Designing a nanobody against a Papaver ubiquitin-like protein

A tryptophan projects from a strand of the target, a ubiquitin-like domain-containing protein from Papaver, offering a broad ring to pack against and a nitrogen for hydrogen bonding.

Target sequence: MSGNPGEATEHAGFISLKIKSNDGIEVFFWTKRNIKLLKLMIAYCDRKELDINTIVFLMDGTAIKAEQTPDELQLEDGDEIDAFEQQI

Starting nanobody: QVQLQESGGGLVQPGGSLRLSCAASGSISSLDLMGWYRQAPGKQREPVAISTYGGRTHYAEPVKGRFTISRDNAQNKVYLQMNSLKPEDTAVYYCWLQDMETFKQSWGQGTQVTVSS

The two are predicted to dock like this:
Amino acid sequence: MSGNPGEATEHAGFISLKIKSNDGIEVFFWTKRNIKLLKLMIAYCDRKELDINTIVFLMDGTAIKAEQTPDELQLEDGDEIDAFEQQI
Amino acid sequence: QVQLQESGGGLVQPGGSLRLSCAASGSISSLDLMGWYRQAPGKQREPVAISTYGGRTHYAEPVKGRFTISRDNAQNKVYLQMNSLKPEDTAVYYCWLQDMETFKQSWGQGTQVTVSS
């Protein structure tokens, strides 16, 4: 098998990411695999009326940073990101 | 600001077809994604299909091979052809646009699709 189904010929495409917080409300964003997550994180915080400086974004318990891209994190279509308020 | 207006929902028997339409107005860019989400009773809203300005498409796994999104960039319209409909496709379908510069999203008011015998 030359690659994963749905991924082998679609690298210039986009993926859907779900951001979920403790309030149980999920927000979906579509992005390209080579675009930094900064603007997505800003848009999430603006929609939720949150201060981005107080939010930690996690994938599978591991913190992710705004300058990283889906490709660098090996994110796949439909992956979930958890958003948590950082302790003071 | 973008305004979205859906049409084409209704009641259909299993195995039937419907075609949804959405007209977008306001400040629309060639960078914007357009598409469809749906929300079934008691569930969270979920993506169904999206299209880039250039015609690339993505589909949620449950609808692949049955639904087709198409886009008329000259009129700022997006369509969803839904074939081989199943009861689990019953939901309110929302037209959706995402600005790819800011990631801000716009939503229509929704159109009901009911698949029942």
């Amino acid at each position: 098998m030359s690659g994963n189904p749905g991924e082998a010929t679609e690298h210039a495409g986009f993926i859907s990411l779900k951001i979920k917080s403790n309030d149980g409300i999920e927000v979906f964003f579509w992005t390209k695999r080579n675009i930094k997550l900064l603007k997505l994180m800003i848009a999430y915080c603006d929609r939720k009326e949150l201060d981005i400086n107080t939010i930690v974004f996690l994938m599978d318990g591991t913190a992710i940073k705004a300058e990283q891209t889906p490709d660098e994190l090996q994110l796949e279509d439909g992956d979930e990101i958890d958003a948590f308020e950082q302790q003071i | 600001q973008v305004q979205l207006q859906e049409s084409g929902g209704g009641l259909v028997q299993p195995g039937g077809s419907l075609r949804l339409s959405c007209a977008a107005s306001g400040s629309i860019s060639s960078l914007d994604l357009m598409g469809w989400y749906r929300q079934a009773p008691g569930k969270q809203r979920e993506p169904v299909a999206i299209s880039t300005y250039g015609g690339r498409t993505h589909y949620a796994e449950p609808v692949k091979g049955r639904f087709t999104i198409s886009r008329d960039n000259a009129q700022n319209k997006v369509y969803l052809q839904m074939n081989s409909l199943k009861p689990e496709d019953t939901a309110v379908y929302y037209c959706w646009l995402q600005d790819m510069e800011t990631f801000k999203q716009s939503w229509g008011q929704g159109t009901q699709v009911t698949v029942s015998s």

Every structure here is computed, and every verdict on binding comes from a prediction about the interface, not a measurement. Numbering is sequential along each chain, with no antibody scheme.

The tryptophan is target W30, initially surrounded by binder L33 (CDR1), Y37 (framework), I50 and H58 (CDR2), and W96 and Q98 (CDR3). All substitutions are in the binder, and each mutant is built from and compared with the running best.

1. Q: Binder I50 and Q98 both rest on target W30, and Q98 hydrogen-bonds to its backbone. What do I50D and Q98A do? A: They are predicted to impair binding greatly, and no reliable pose emerges. Placing a charge against the ring while deleting a hydrogen bond is probably costly.

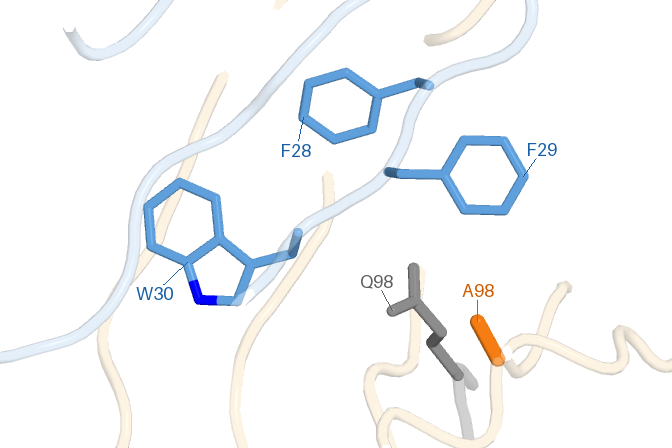
Q98A beside target F28, F29 and W30, with the old side chain gray, the new one orange and the target blue. Dashes in these pictures mark polar contacts in a single prediction; the discussion ignores those that don't recur across predictions.

2. Q: In CDR2, R56 grazes target A12 and H58 meets W30. In CDR3, F103 contacts target F29, T31, K39 and L40, while Q105 hydrogen-bonds to R47 and the F28 backbone. How do R56A, H58T, F103L and Q105Y fare? A: The mutant scores below the running best. Y105 still bonds to target R47, but these positions give up W30, T31 and F28, which may explain the drop.

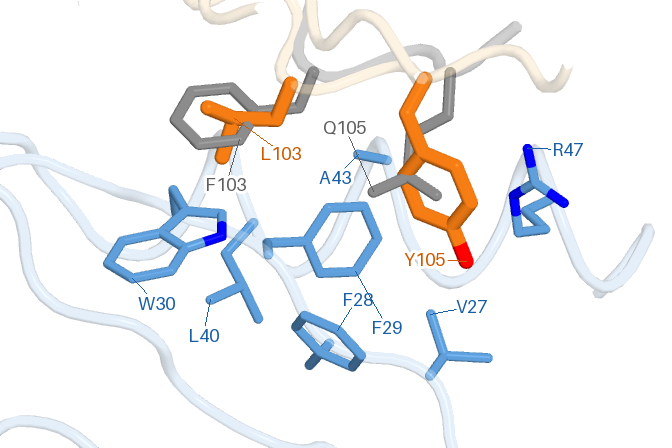
F103L and Q105Y near target F28, F29, L40 and R47.

3. Q: G55 in CDR2 has no steady partner, and F103 sits against target T31 and its neighbors. What follows from G55D and F103Y? A: Binding is predicted to improve greatly, and this becomes the running best. Y103 keeps the packing and hydrogen-bonds to target T31, while binder Y53 gains target F14 and K32. D55 makes no steady contact, so the added hydroxyl is a plausible cause, though it is not tested alone.

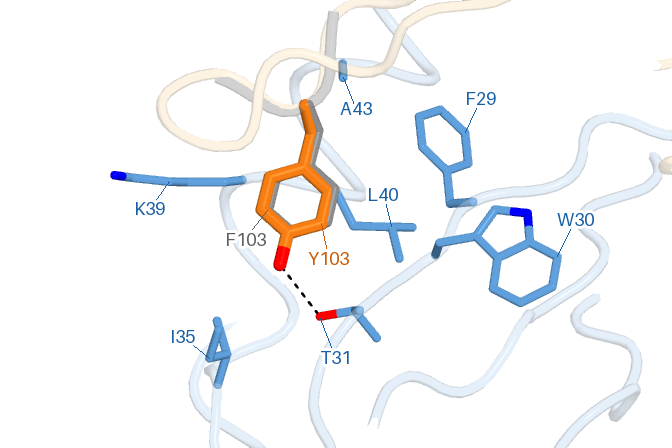
F103Y among target F29, T31, K39 and L40.

4. Q: Binder I50 touches target W30, Y53 touches F14 and K32, T57 lacks a steady partner, and E101 forms a salt bridge with K39. What about I50L, Y53I, T57S and E101N? A: This mutant is much less likely to bind, by the model. L50 keeps target W30, but I53 loses K32 and N101 holds K39 only through its own backbone. Weaker pairing with these lysines is a likely cause.

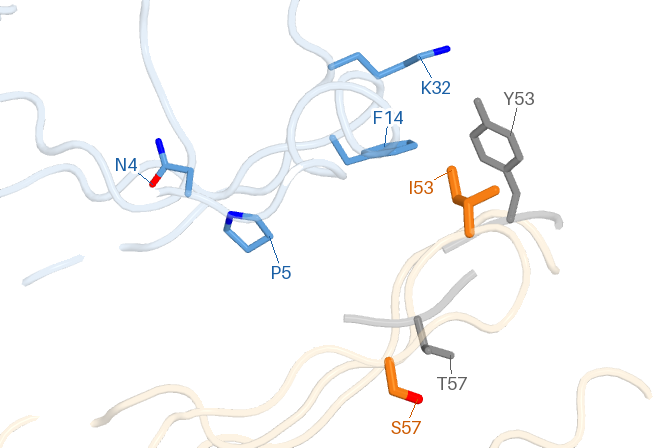
Y53I and T57S with target N4, P5, F14 and K32.

5. Q: Binder L33 lies across target F14 and W30, and Q98 bonds to the W30 backbone. What happens with L33M and Q98M? A: The mutant scores about level with the running best, which stays. It docks differently, with M33 on target V56, F84 and Q86, and M98 on L58, T62 and A63. The tie therefore says little about methionine at the original site.

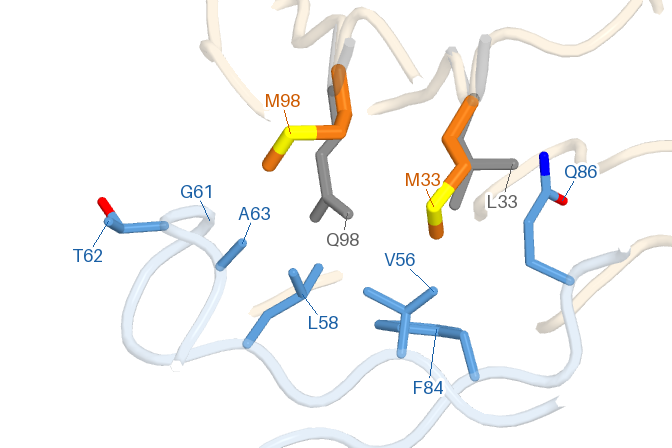
L33M and Q98M near target V56, L58, T62 and F84, with the old binder laid onto the new pose.

6. Q: In CDR3, K104 brushes target A43 and D46, and Q105 bonds to R47 and the F28 backbone. How do K104R and Q105F turn out? A: The pair is computed to be highly unfavorable, and the model cannot place the binder with confidence. Phenylalanine cannot make glutamine's side-chain hydrogen bonds, which may be the trouble.

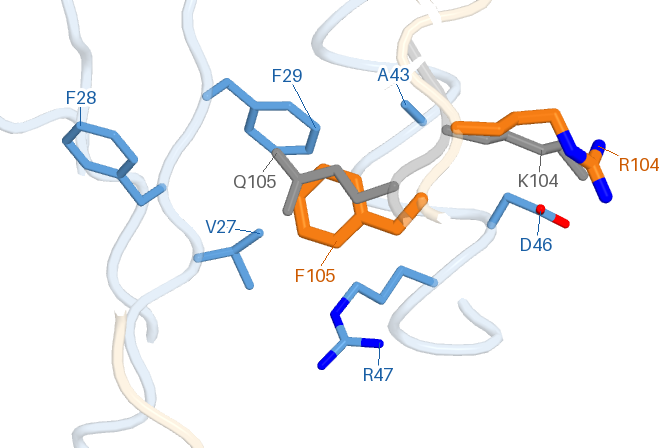
Q105F and K104R near target F28, F29, D46 and R47.

7. Q: Binder R56 now has no steady partner, H58 meets target W30, E101 pairs with K39, and K104 skims A43 and D46. What comes of R56P, H58F, E101D and K104E? A: They are predicted to boost binding, and all carry forward. In a shifted pose, P56 meets target A8 and bonds through its backbone to T9, F58 keeps W30, D101 keeps the salt bridge, and E104 has no steady contact. Binder W96, Q105 and W107 settle onto target F28, so the gain may be spread across the interface.

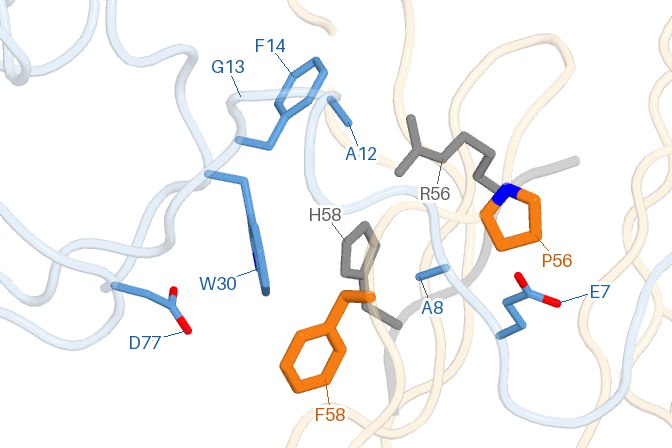
R56P and H58F with target A8, F14 and W30.

8. Q: In CDR2, T52 leans on target F14, while Y53 no longer has a steady contact. What do T52L and Y53Q bring? A: Binding is predicted to diminish. L52 reaches target H11 as well as F14, and Q53 finds no partner. Binder Y37 loses target F28 and its bond to W30, suggesting that the larger leucine unsettles the fit elsewhere.

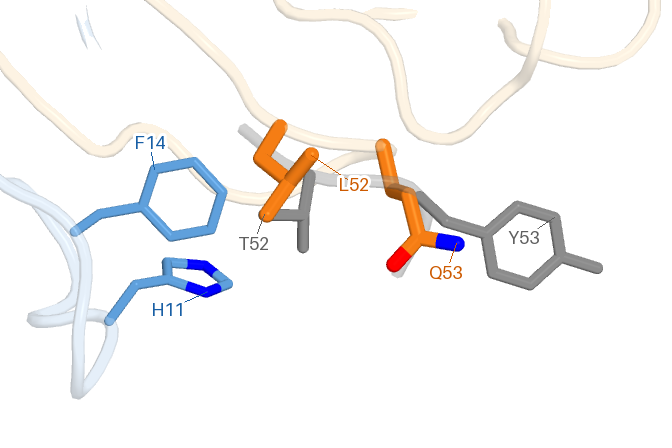
T52L and Y53Q near target H11 and F14.

9. Q: Binder L33 covers target F14 and W30, P56 holds A8 and T9, F58 meets W30, and D101 pairs with K39. How about L33I, P56T, F58V and D101W? A: The mutant scores far below the running best. The pose shifts, and although I33 keeps its partners, the other new residues only graze the target. Lost aromatic packing and the missing salt bridge probably both contribute.

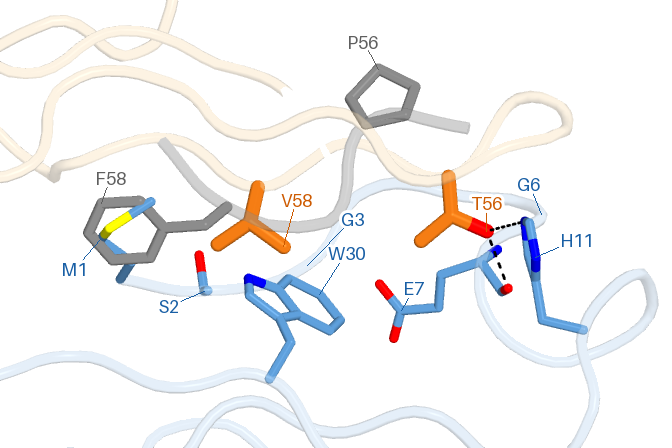
P56T and F58V near target H11 and W30, with the old binder laid onto the new pose.

10. Q: Binder P56, F58 and D101 have those same partners, and Y103 bonds to target T31. What results from P56R, F58Y, D101E and Y103F? A: They are predicted to impair binding severely. Y58 and E101 retain target W30 and K39, but R56 moves to A12, the T9 and T31 bonds vanish, and packing on F28 thins as the pose shifts. Any of these losses could matter.

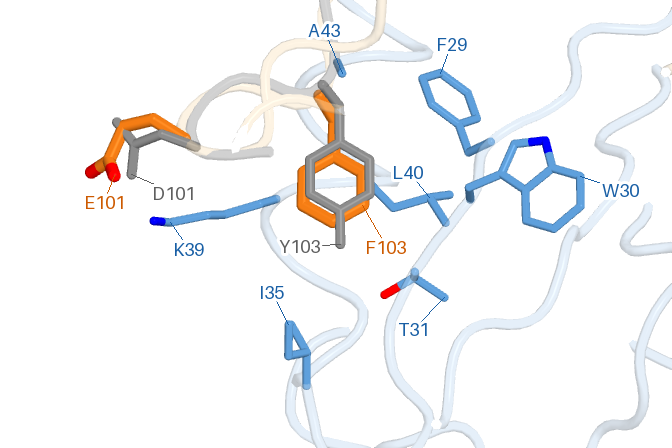
Y103F and D101E near target F29, T31 and K39.

11. Q: Binder P56 and Y59 lie along target G6 to T9, W96 spans F28 and W30, and Y103 bonds to T31. What do P56S, Y59F, W96I and Y103E do? A: By the model, binding becomes far less likely, with no dependable pose. Removing large CDR3 rings and putting a charge beside target F29 and L40 plausibly disrupts hydrophobic packing.

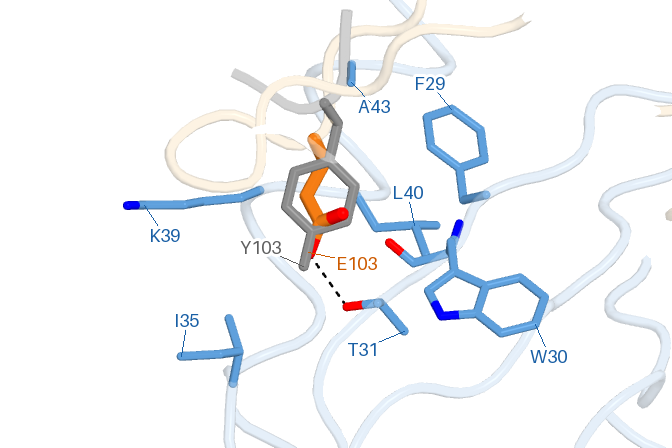
Y103E among target F29, T31, K39 and L40.

12. Q: Binder L33 rests on target F14 and W30, Y59 lines G6 to A8, T57 lightly touches F14 and nearby residues, and T102 grazes A43. What about L33R, T57S, Y59F and T102I? A: The set is computed to be strongly unfavorable. No trustworthy pose shows why, but a charged arginine against the aromatic rings is a reasonable suspect.

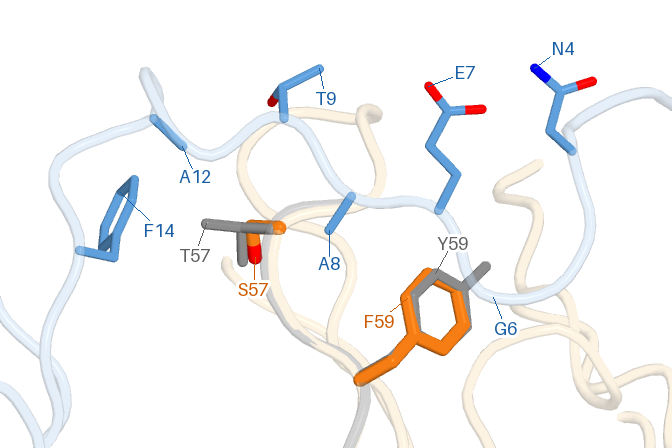
T57S and Y59F near target G6, E7, A8 and T9, with the mutant laid onto the earlier pose.

13. Q: Binder L33 covers target F14 and W30, P56 and Y59 follow G6 to T9, and Y103 nestles by F29 and T31. How do L33M, P56Y, Y59G and Y103N fare? A: Predicted binding diminishes sharply, and the binder's placement is uncertain. Asparagine may be too small and polar to replace the ring at 103, though the other substitutions could share the blame.

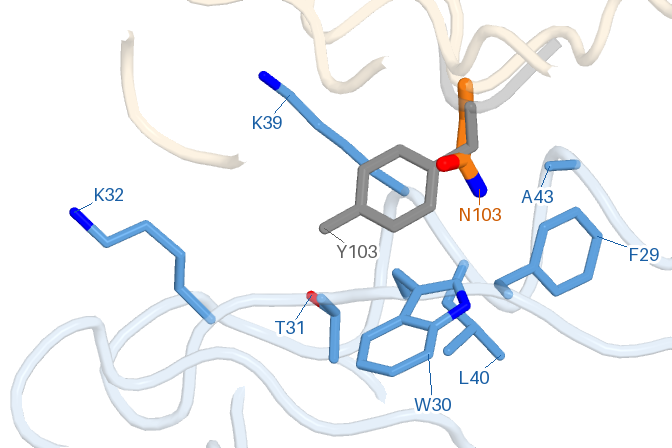
Y103N near target F29, T31 and L40, with the mutant laid onto the earlier pose.

14. Q: In CDR2, T52 sits against target F14, and T57 skims A8, T9, A12 and F14. What follows from T52S and T57P? A: The mutant scores above the running best and replaces it. The pose shifts, S52 and the Y53 backbone hydrogen-bond to target K32, and binder I50 and D55 join S52 on F14, which P57 only brushes. A smaller side chain and a stiffer loop may let CDR2 sit closer.

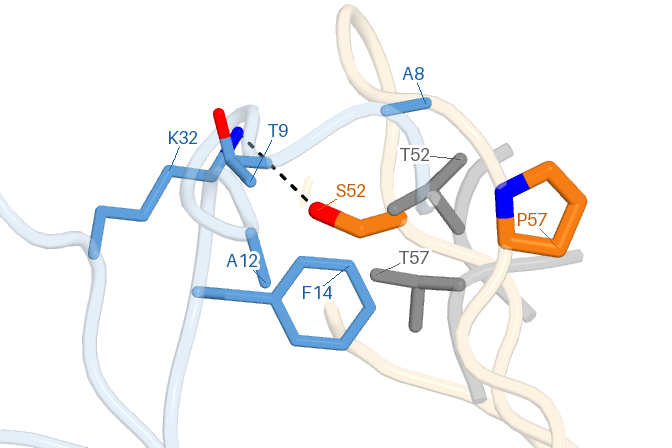
T52S and T57P near target A12, F14 and K32.

15. Q: Binder S52 and D55 both touch target F14 and hold K32, by a hydrogen bond and a salt bridge respectively. What happens with S52V and D55N? A: They are predicted to impair binding greatly. V52 keeps target F14 and N55 moves to A12, but neither holds K32. That lysine apparently favors the hydroxyl, the negative charge or both.

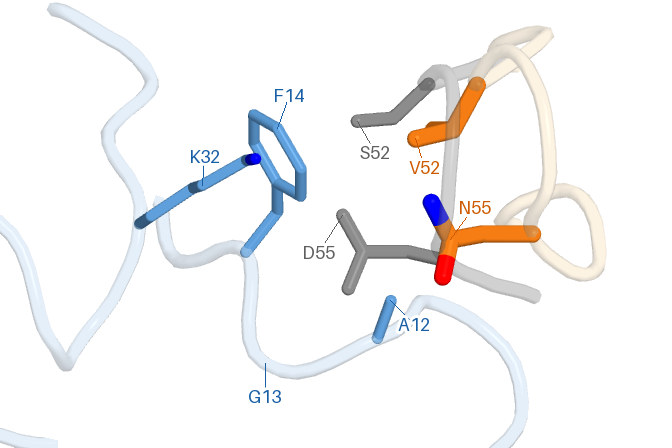
D55N and S52V with target A12, F14 and K32.

16. Q: Binder L33, S52 and D55 surround target F14, and Q105 bonds to the F28 backbone. What comes of L33F, S52F, D55T and Q105K? A: This mutant is far less likely to bind, by the model, and finds no convincing pose. The new rings may crowd target F14 while K32 loses its side-chain partners.

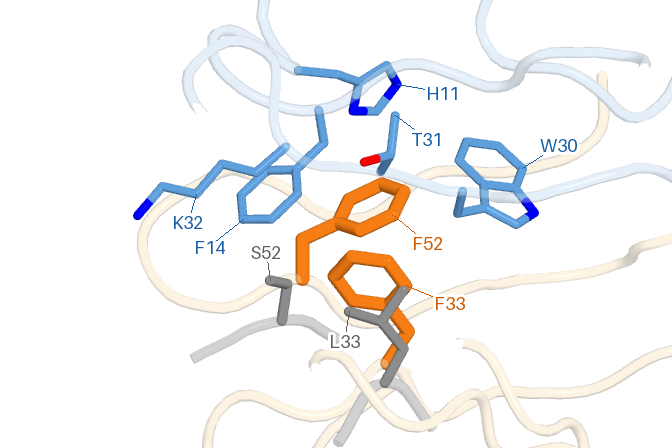
S52F and L33F near target F14, W30 and K32.

17. Q: In CDR2, I50 and F58 each span target F14 and W30. How do I50L and F58Y turn out? A: The pair is computed to be unfavorable. Y58 keeps both rings, but L50 loses target F14, and binder Y53 loses its backbone bond to K32. Isoleucine's branching may fit better, though the added hydroxyl could also matter.

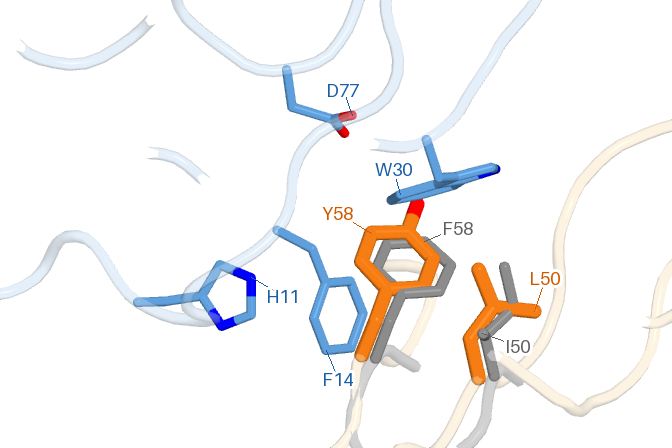
F58Y and I50L beside target F14 and W30.

18. Q: Binder S52 touches target F14 and bonds to K32, while P56 now only grazes F14. What do S52D and P56W bring? A: The mutant scores below the running best. D52 forms a salt bridge with target K32, and W56 meets E10 and A12. These gains seem not to offset D52 leaving target F14 and binder Y37 and Q105 losing their packing on F28.

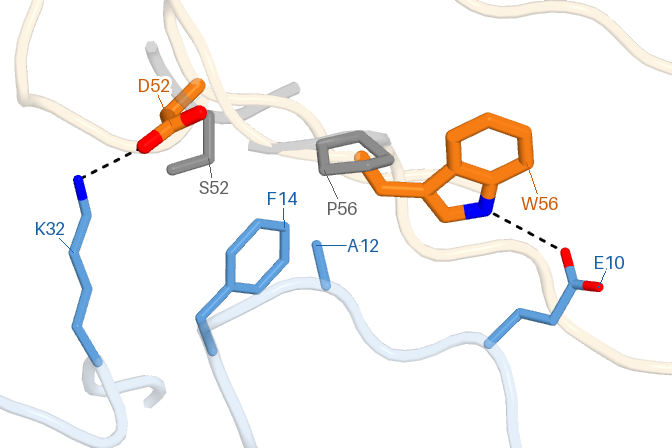
S52D and P56W with target E10, A12, F14 and K32.

19. Q: Binder L33 covers target F14 and W30, D55 and D101 pair with K32 and K39, and M100 skims W30, T31 and K39. What about L33Y, D55R, M100Y and D101L? A: Binding is predicted to diminish greatly, and no pose is reliable. Removing the acids and placing a positive charge near target K32 is a likely reason.

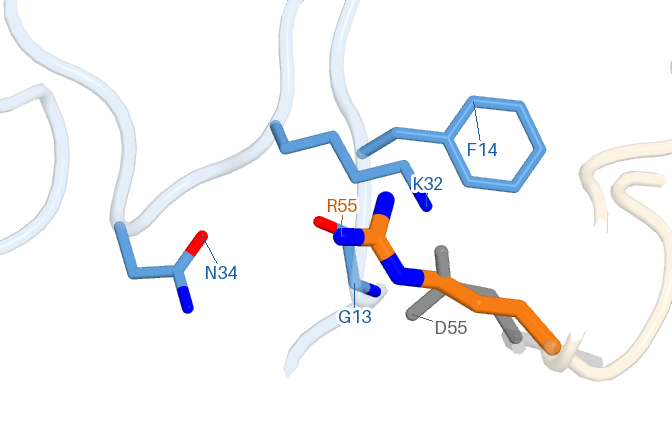
D55R near target F14 and K32, with the mutant laid onto the earlier pose.

The overall best is mutant 14, which carries T52S, G55D, R56P, T57P, H58F, E101D, F103Y and K104E. It scores far above the start, and its interface is predicted with confidence.

Final nanobody: QVQLQESGGGLVQPGGSLRLSCAASGSISSLDLMGWYRQAPGKQREPVAISSYGDPPFYAEPVKGRFTISRDNAQNKVYLQMNSLKPEDTAVYYCWLQDMDTYEQSWGQGTQVTVSS

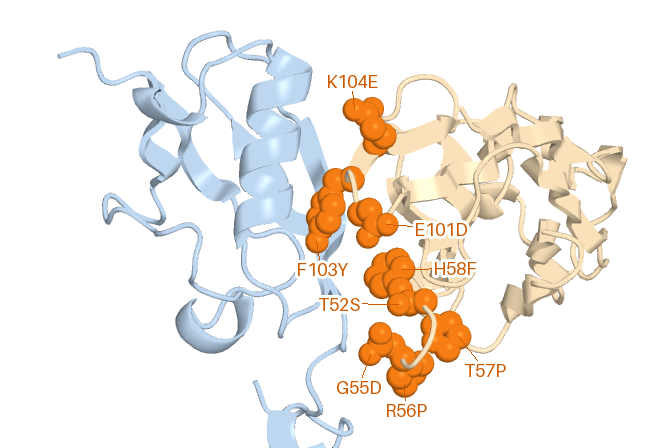
The final complex, with the target pale blue, the binder pale orange and side chains that differ from the start as orange spheres.

The predictions favor a binder that covers target F14, F28 and W30 with hydrophobic and aromatic side chains: L33, I50 and F58 across F14 and W30, and Y37, W96 and W107 on F28. They favor tyrosine at binder 103, packing by target F29 and L40 while bonding to T31, and glutamines at 98 and 105 to bond to the strand backbone. For the target's lysines, they favor acids at binder 55 and 101, facing K32 and K39, with a small serine at 52 also holding K32.

They disfavor larger side chains at binder 52, charges against the target's aromatic rings, loss of those acids, and loss of the rings at binder 58, 96 or 103. Because every mutant combines substitutions, each of these preferences is an inference.